Side chains at a nanobody interface with CysO-cysteine peptidase

The nanobody covers a patch of CysO-cysteine peptidase, from Actinomycetes, where a helix bearing leucines, a tyrosine and charged residues lies beside loops with aromatic and polar side chains. All structures and binding effects described here come from computation, and none has been measured.

Target sequence: MLSIRRDIVDAIVEHARKDHPDEACGVVAGPVGSDRPERFIPMLNAARSPTFYEFDSMDLLRLYREMDDNDEEPVVIYHSHTATEAYPSRTDVSLANEPGAHYVLVSPRDDDTHDFRSFRIVDGEVTEEEVQVIDGE

Starting nanobody: QVQLVQSGGGLVQAGGSLRLSCAASVRISSIEIWGWYRQAPGKQRELVADIKLLGRINYADSGKGRFTISRDNAKNTVYLQMNRLKPEDTAVYYCHAKLLTEDGREAWGQGTQVTVSS

Structure prediction before any mutation:
């Protein structure tokens, strides 16, 4: 189960809509070992692609330096699908190498609706989990 | 200084399997790209497979479909599972890491011999 604040969900969806038709991607950081997504970190899709996402090496360096400074780790790794459902593709599964993270996919279906789904991806095996949207503090 | 300590090589008959391991002296978050190269006698060192932090897993064509790279974050260890081994896979296998730093400093494991008999 993924428990996530509404303001973070809204920020992820907004990023997905803003970057359309390219895939949006990013991280939500939280305290090490907490499983609590707390800090939304949108990132540039270095691939600039509607079907694939990739992080730039210098952006990764900045991300991890900042998280280390804050005693954080990636809790959510998200990206958007622009033409397909919010489910991990075979490529997404092969790219998922953080088994402790929640993999979130967003698919903006039209102007008013979207899919927001969360998955655990462990050793190539995909398990969908419940998303509980909470009001933050 | 980053150290990469390898284990798991040896002699195996064609069609067999081996699992290589490589333990790092640093957290995986300090490694941008982590993987395996190999070098057969008289040949250039070539990529086998690697994992980019929060990114792509790459496989060289020679082992695609037979080799699987994986990572255990708790143990700071990367693995190469090699199935359906062929005599052509005989080589010294090297663990390799590109560090997550501005200069992209690299580290190499000591190498392990894999010998596949026909």
């Amino acid at each position: 189960m993924l428990s996530i604040r509404r303001d973070i969900v809204d920020a992820i969806v907004e990023h997905a809509r803003k970057d359309h038709p390219d895939e949006a991607c990013g991280v939500v950081a939280g305290p090490v070992g907490s499983d609590r997504p707390e800090r939304f970190i949108p990132m540039l899709n270095a691939a600039r692609s509607p079907t694939f996402y990739e992080f730039d090496s210098m952006d990764l360096l900045r991300l991890y330096r900042e998280m280390d400074d804050n005693d954080e780790e990636p809790v959510v790794i998200y990206h958007s699908h622009t033409a397909t459902e919010a489910y991990p593709s075979r490529t997404d599964v092969s790219l998922a190498n953080e088994p402790g993270a929640h993999y979130v996919l967003v698919s903006p279906r039209d102007d008013d609706t979207h899919d927001f789904r969360s998955f655990r991806i462990v050793d190539g095996e995909v398990t969908e989990e419940e998303v509980q949207v909470i009001d933050g503090e | 200084q980053v150290q990469l300590v390898q284990s798991g090589g040896g002699l195996v008959q064609a069609g067999g399997s081996l699992r290589l391991s490589c333990a790092a002296s640093v957290r995986i978050s300090s490694i941008e790209i982590w993987g395996w190269y190999r070098q057969a006698p008289g040949k250039q060192r070539e990529l086998v497979a690697d994992i980019k932090l929060l990114g792509r897993i790459n496989y060289a064509d020679s082992g695609k479909g037979r080799f699987t790279i994986s990572r255990d974050n708790a143990k700071n260890t990367v693995y190469l599972q090699m199935n359906r081994l062929k005599p052509e896979d005989t080589a010294v296998y090297y663990c390799h890491a590109k560090l997550l730093t501005e200069d992209g400093r690299e580290a190499w494991g000591q190498g392990t011999q894999v010998t596949v008999s026909s």

Numbering runs sequentially along each chain and follows no antibody scheme. Every swap is in the binder, and each mutant is built from, and compared with, the best design so far.

Q: What do K52Q and L54A, both in CDR2, do to the starting design?

A: Predicted affinity is much lower, and no reliable pose emerges. Binder K52 has a backbone hydrogen bond with target N97, while binder L54 nestles among target F55, L60, Y64, I77 and E98. Alanine probably leaves that largely hydrophobic pocket underfilled, though losing the lysine may also matter.

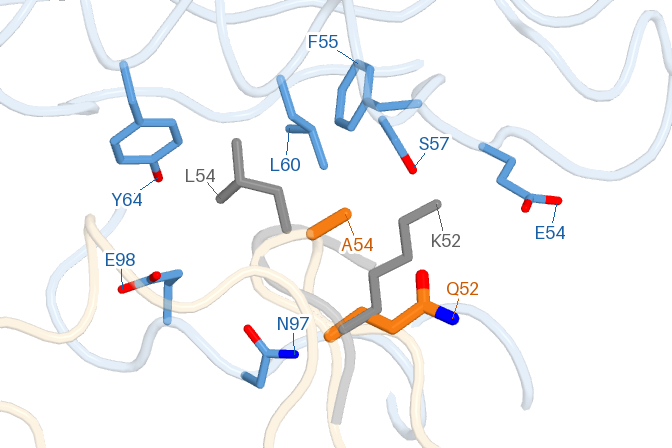
L54A and K52Q are laid onto the earlier pose near target F55, L60 and N97, with old side chains gray, new ones orange and target residues blue. Dashes in these pictures mark polar contacts in a single prediction; a bond that most other predictions lack is treated as absent in the text.

Q: How does a mutant with I51N in CDR2 and T101W in CDR3 fare?

A: It scores far below the start and cannot be placed with confidence. Binder I51 rests against target N97, and binder T101 only grazes target L61. These modest contacts do not explain so large a loss.

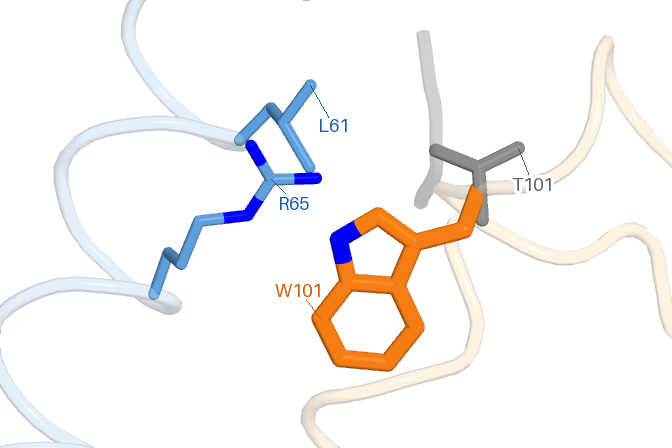
T101W is shown beside target L61 and R65.

Q: What follows from L53I and R56F in CDR2?

A: The pair is predicted to be beneficial and is carried forward. Binder I53 lies against target Y64, as the leucine did. Binder F56 keeps the arginine's contacts with target F52 and L95 and adds Y53. An uncharged ring plausibly suits these aromatic and aliphatic neighbors, but either swap could supply the gain.

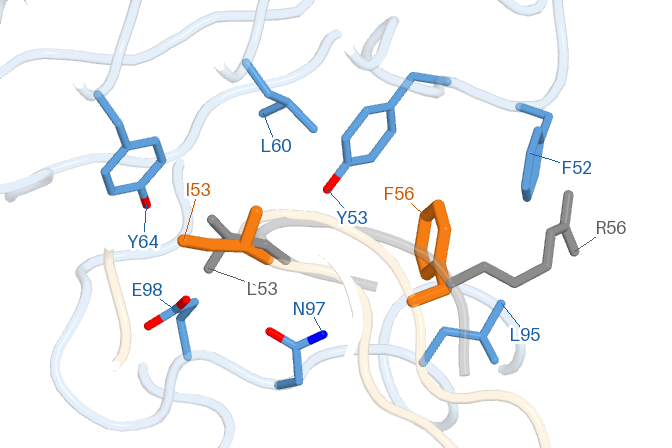
R56F and L53I appear with target F52, Y53, Y64 and L95.

Q: What happens with E32N in CDR1 and L100W in CDR3?

A: The mutant is predicted to bind much worse, with no dependable pose. Binder E32 hydrogen bonds to target S57, and binder L100 fits against L60, L61 and Y64 on the target helix. Asparagine may fall short of the serine, and tryptophan may be too bulky for the leucine's place.

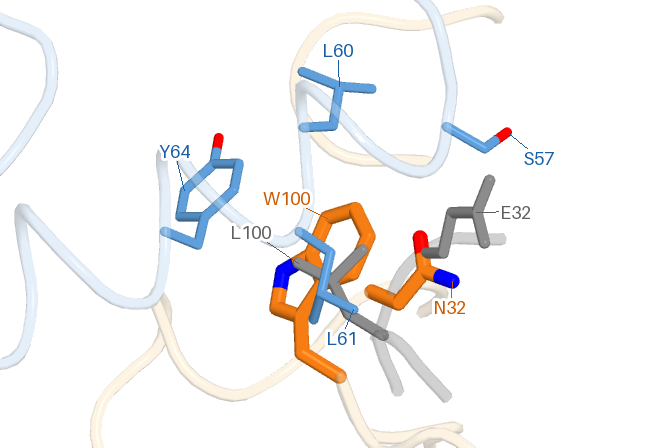
L100W and E32N are drawn with target S57, L60, L61 and Y64.

Q: How do I53F in CDR2 and L100I in CDR3 compare with the best design so far?

A: They are computed to be strongly unfavorable, leaving the binding mode uncertain. Both replaced residues touch target Y64. A larger ring at one position and branching nearer the backbone at the other could each disturb the fit around this tyrosine.

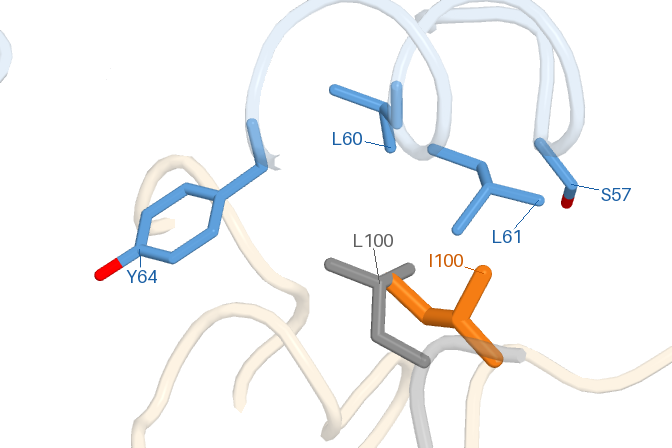
L100I is shown with target L60, L61 and Y64.

Q: What if L100I comes with E32Q instead?

A: Predicted affinity is again far lower, without a trustworthy pose. Both swaps roughly preserve size, so the cause may be lost charge beside target S57, altered shape against the target helix, or both.

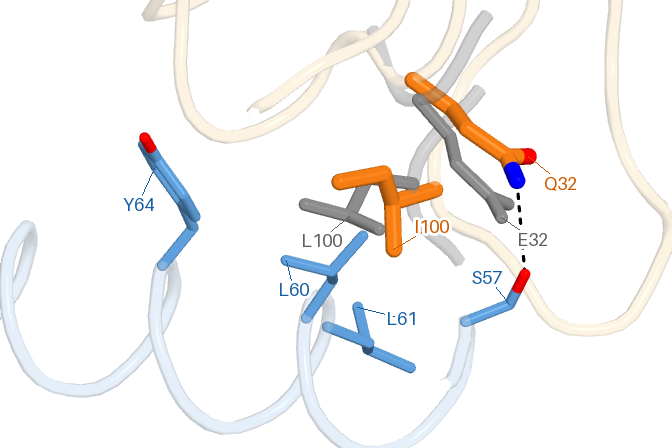
L100I and E32Q appear near target S57, L60 and L61.

Q: What is the effect of E32D with L54A?

A: The combination is predicted to be highly deleterious, and its placement is unresolved. Aspartate keeps the charge but has less reach toward target S57, while alanine lacks the carbons that meet target F55, L60 and I77. Both L54A mutants do badly, which casts suspicion on that swap without isolating it.

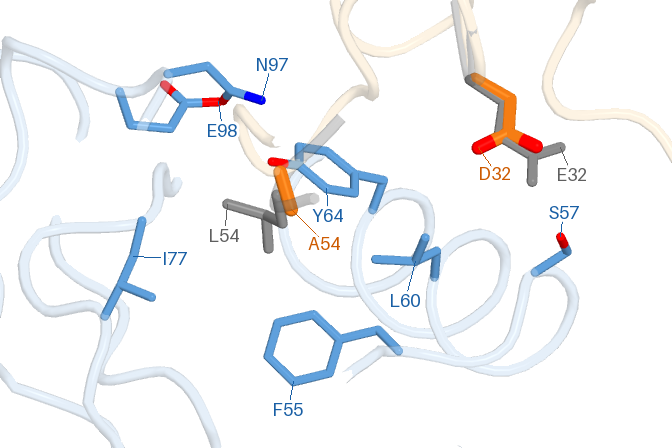
L54A and E32D are laid onto the earlier pose among target F55, S57, L60 and I77.

Q: How does CDR2 respond to L54V and F56M?

A: This mutant scores far below the best design so far and has no convincing pose. Both positions stay hydrophobic, so that property alone seems insufficient. Valine may reach too little of the leucine's pocket, and methionine lacks the flat ring that meets target F52, Y53 and L95.

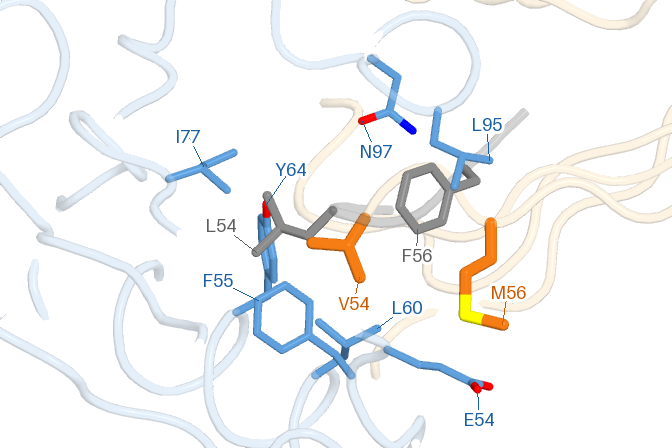
L54V and F56M are drawn with target F55, L60, I77 and L95.

Q: What comes of pairing E32I with L54Y?

A: Binding is predicted to be much worse, and the complex cannot be modelled reliably. An isoleucine side chain cannot hydrogen bond to target S57. Tyrosine may crowd the pocket around binder position 54 or bury a hydroxyl there without a partner.

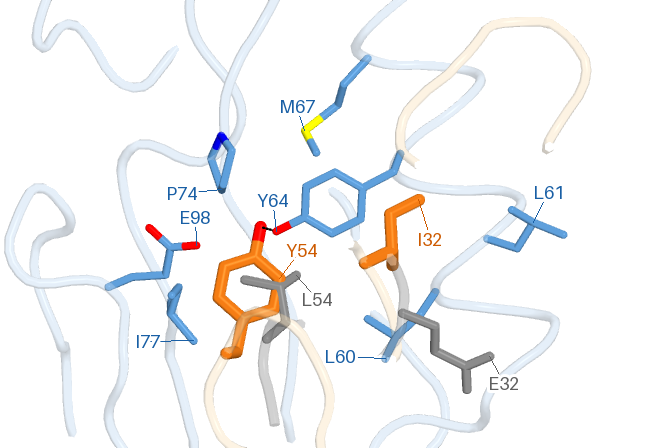
L54Y and E32I appear with target L60, Y64, P74 and I77.

Q: What do S29G in CDR1 and I53T in CDR2 bring?

A: They are computed to be very unfavorable. Both old side chains lean on target Y64. Binder T53 still does, but binder G29 hardly reaches it. The tyrosine probably loses useful cover, since glycine has no side chain and threonine is smaller and more polar than isoleucine.

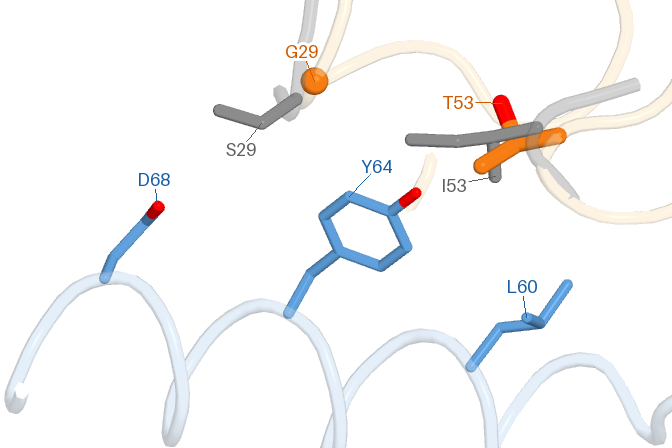
I53T and S29G are shown near target L60, Y64 and D68.

Q: Where does a mutant with I33E in CDR1 and F56R in CDR2 stand?

A: It scores below the best design so far. The restored arginine touches target L95 but misses F52 and Y53, and binder K52 loses a hydrogen bond to the backbone of target F55. This fits a preference for phenylalanine at binder position 56. Binder residue 33 has no consistent target contact in either form, though a new charge there could act indirectly.

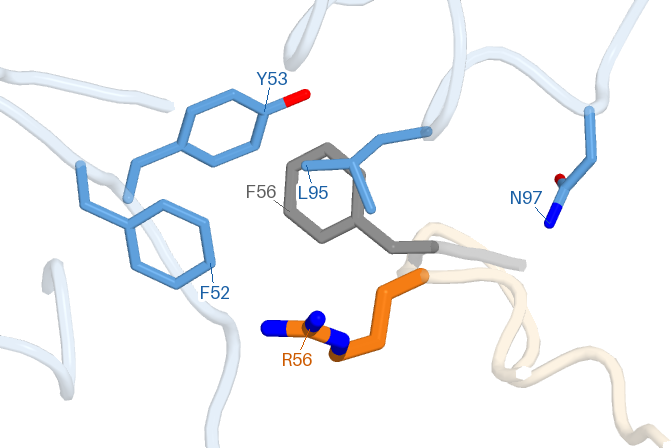
F56R is drawn beside target F52, Y53 and L95.

Q: What results from the neighboring CDR1 swaps I28Y and S29T?

A: Predicted affinity is higher, and both swaps join L53I and R56F in the best design so far. Binder I28 has no lasting target contact, and Y28 only brushes target E98. Binder T29 meets target Y64, as the serine did. Its extra methyl might improve the fit, but the contacts do not clearly explain the gain.

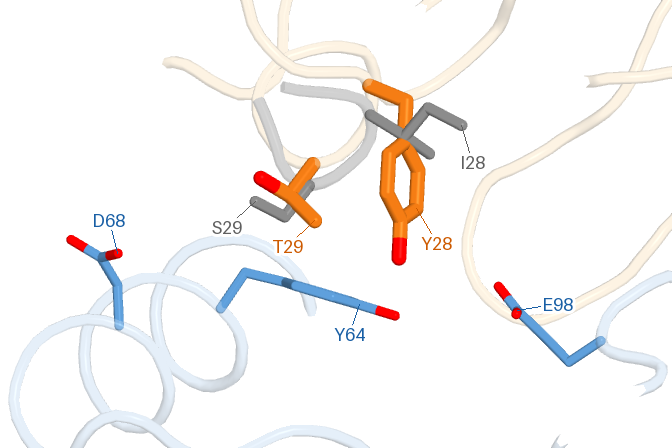
S29T and I28Y appear with target Y64, D68 and E98.

Q: How do L54F and G55T in CDR2 affect this design?

A: They are predicted to be severely deleterious, with no credible pose. In the best design so far, binder L54 now sits among target V27, F55, L60, P74 and I77, and binder G55 has a backbone hydrogen bond with target N97. Phenylalanine may overfill the pocket, and branched threonine may strain the loop.

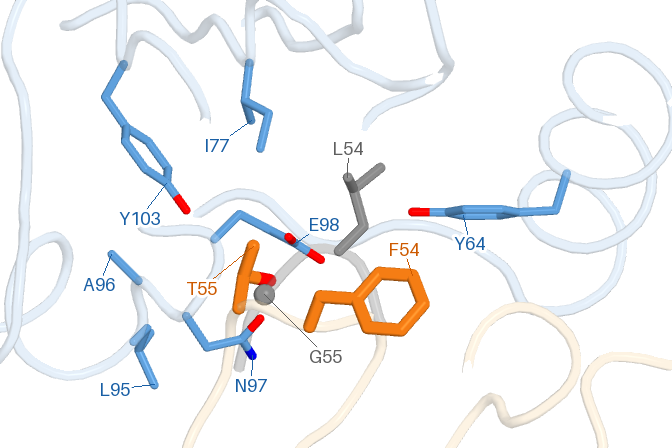
L54F and G55T are laid onto the earlier pose near target Y64, I77 and N97.

Q: What happens when L54M accompanies F56R?

A: The mutant is predicted to bind worse. Binder M54 keeps most of the leucine's neighbors, trading target P74 for Y64. Binder R56 touches target F52 and Y53, whereas the phenylalanine now touches Y53, E54 and L95. Nearby, binder I53 gains contact with target L60, binder G55 bonds to target N97 backbone to backbone, and binder I57 gains a similar bond with target L95. Flexible methionine seems to fit the pocket, and the loss could come from either swap.

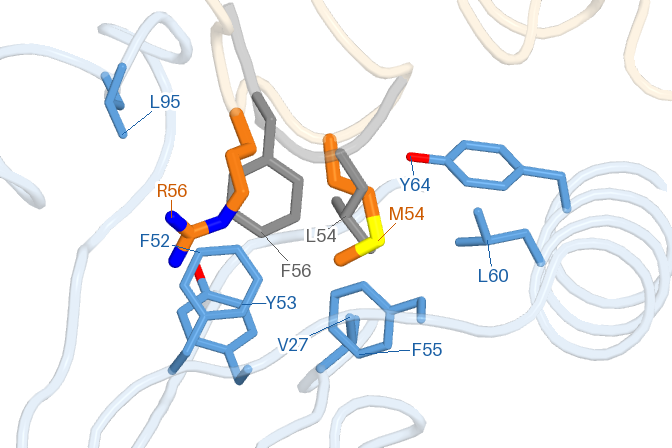
L54M and F56R are shown with target V27, F52, Y53, F55 and L60.

Q: What is the outcome of G55M in CDR2 with E102F in CDR3?

A: The pair is predicted to be about neutral and is not kept. Binder residue 55 exchanges its backbone hydrogen bond with target N97 for packing against target E54 and F55. Binder residue 102 gives up a salt bridge with target R65, keeps target L61 and adds M58. New packing may offset the lost polar bonds, or one swap may cancel the other.

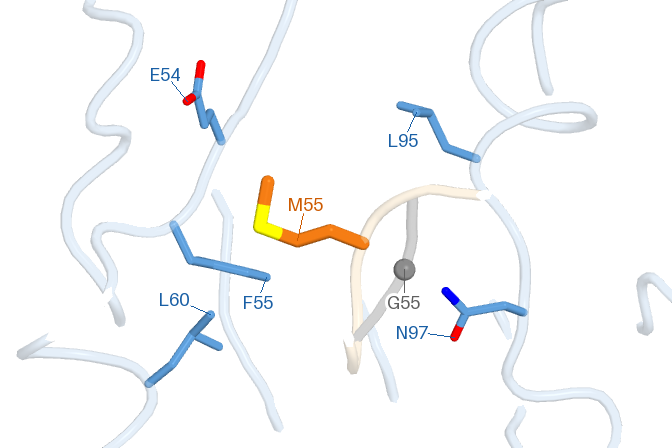
G55M is drawn among target E54, F55 and N97.

Q: How does CDR3 respond to K98L and L100F?

A: Predicted affinity is much lower. Binder K98 skims target S57, while L98 has no stable contact. Binder F100 retains target L60 and L61 but loses Y64, suggesting that the ring fits the helix less well. Binder E32 also stops packing against target S57. New hydrogen bonds from binder T29 and K52, to target D68 and S57 respectively, do not make up the difference.

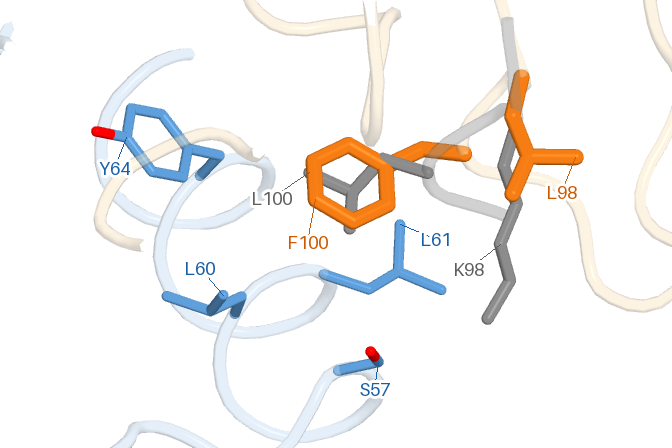
L100F and K98L appear beside target S57, L60, L61 and Y64.

Q: What do I53E and F56L do in CDR2?

A: They are computed to be strongly unfavorable, and the pose is in doubt. Glutamate brings a charge to where isoleucine covers target Y64, which is probably costly to bury. Leucine may also match target Y53, E54 and L95 less well than a flat ring does.

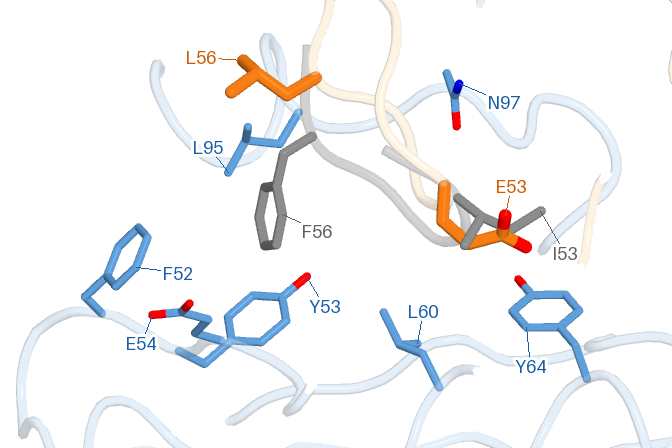
F56L and I53E are shown with target Y53, E54, Y64 and L95.

Q: How does a mutant with K52R in CDR2 and E102G in CDR3 fare?

A: It scores below the best design so far. Binder R52 keeps the backbone hydrogen bond with target N97 but lacks the lysine's salt bridge to target E54. Binder G102 loses the bridge to target R65 and only grazes M58 and L61. Giving up these charge pairs without new packing plausibly accounts for the decline.

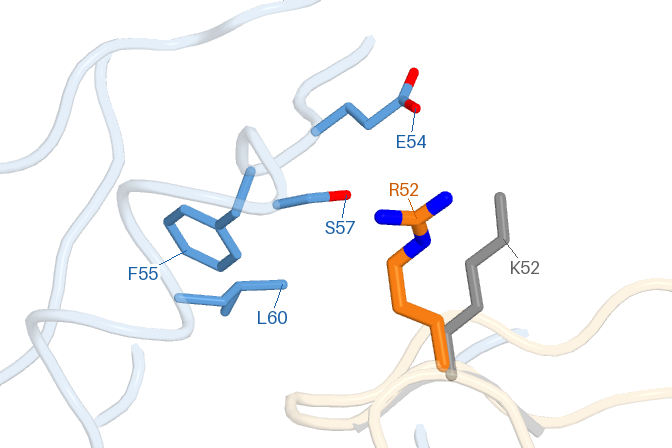
K52R is drawn near target E54, F55 and S57.

The best design overall carries I28Y, S29T, L53I and R56F. It is predicted to bind much better than the start, with moderate confidence in the modelled interface.

Final nanobody: QVQLVQSGGGLVQAGGSLRLSCAASVRYTSIEIWGWYRQAPGKQRELVADIKILGFINYADSGKGRFTISRDNAKNTVYLQMNRLKPEDTAVYYCHAKLLTEDGREAWGQGTQVTVSS

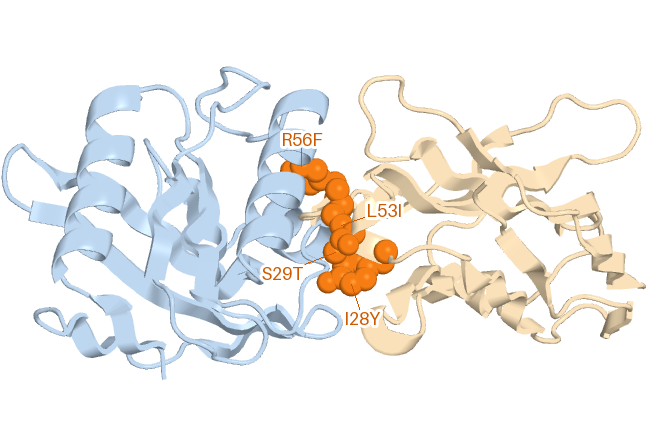
The final complex has the target in pale blue, the binder in pale orange and the side chains changed from the start as orange spheres.

The predictions favor a hydrophobic center with closely matched shapes: binder L54 in the pocket formed by target V27, F55, L60, P74 and I77, and binder L100 against target L60, L61 and Y64. They also favor binder I53 and T29 beside target Y64, with Y28 accompanying them, and an aromatic binder F56 against target Y53 and L95. Because the swaps come in pairs, each individual preference is an inference.

Around that center, the favored design has salt bridges from binder R27, K52, R71 and E102 to target D68, E54, E98 and R65, respectively. Binder E32 hydrogen bonds to target S57, though its own importance is unclear because it only changes alongside one of the two leucines. Binder positions 55 and 102 appear to tolerate methionine and phenylalanine together. The predictions argue against shrinking, rebranching or enlarging the central leucines, placing a polar side chain at binder position 53, and removing salt bridges with nothing in their place.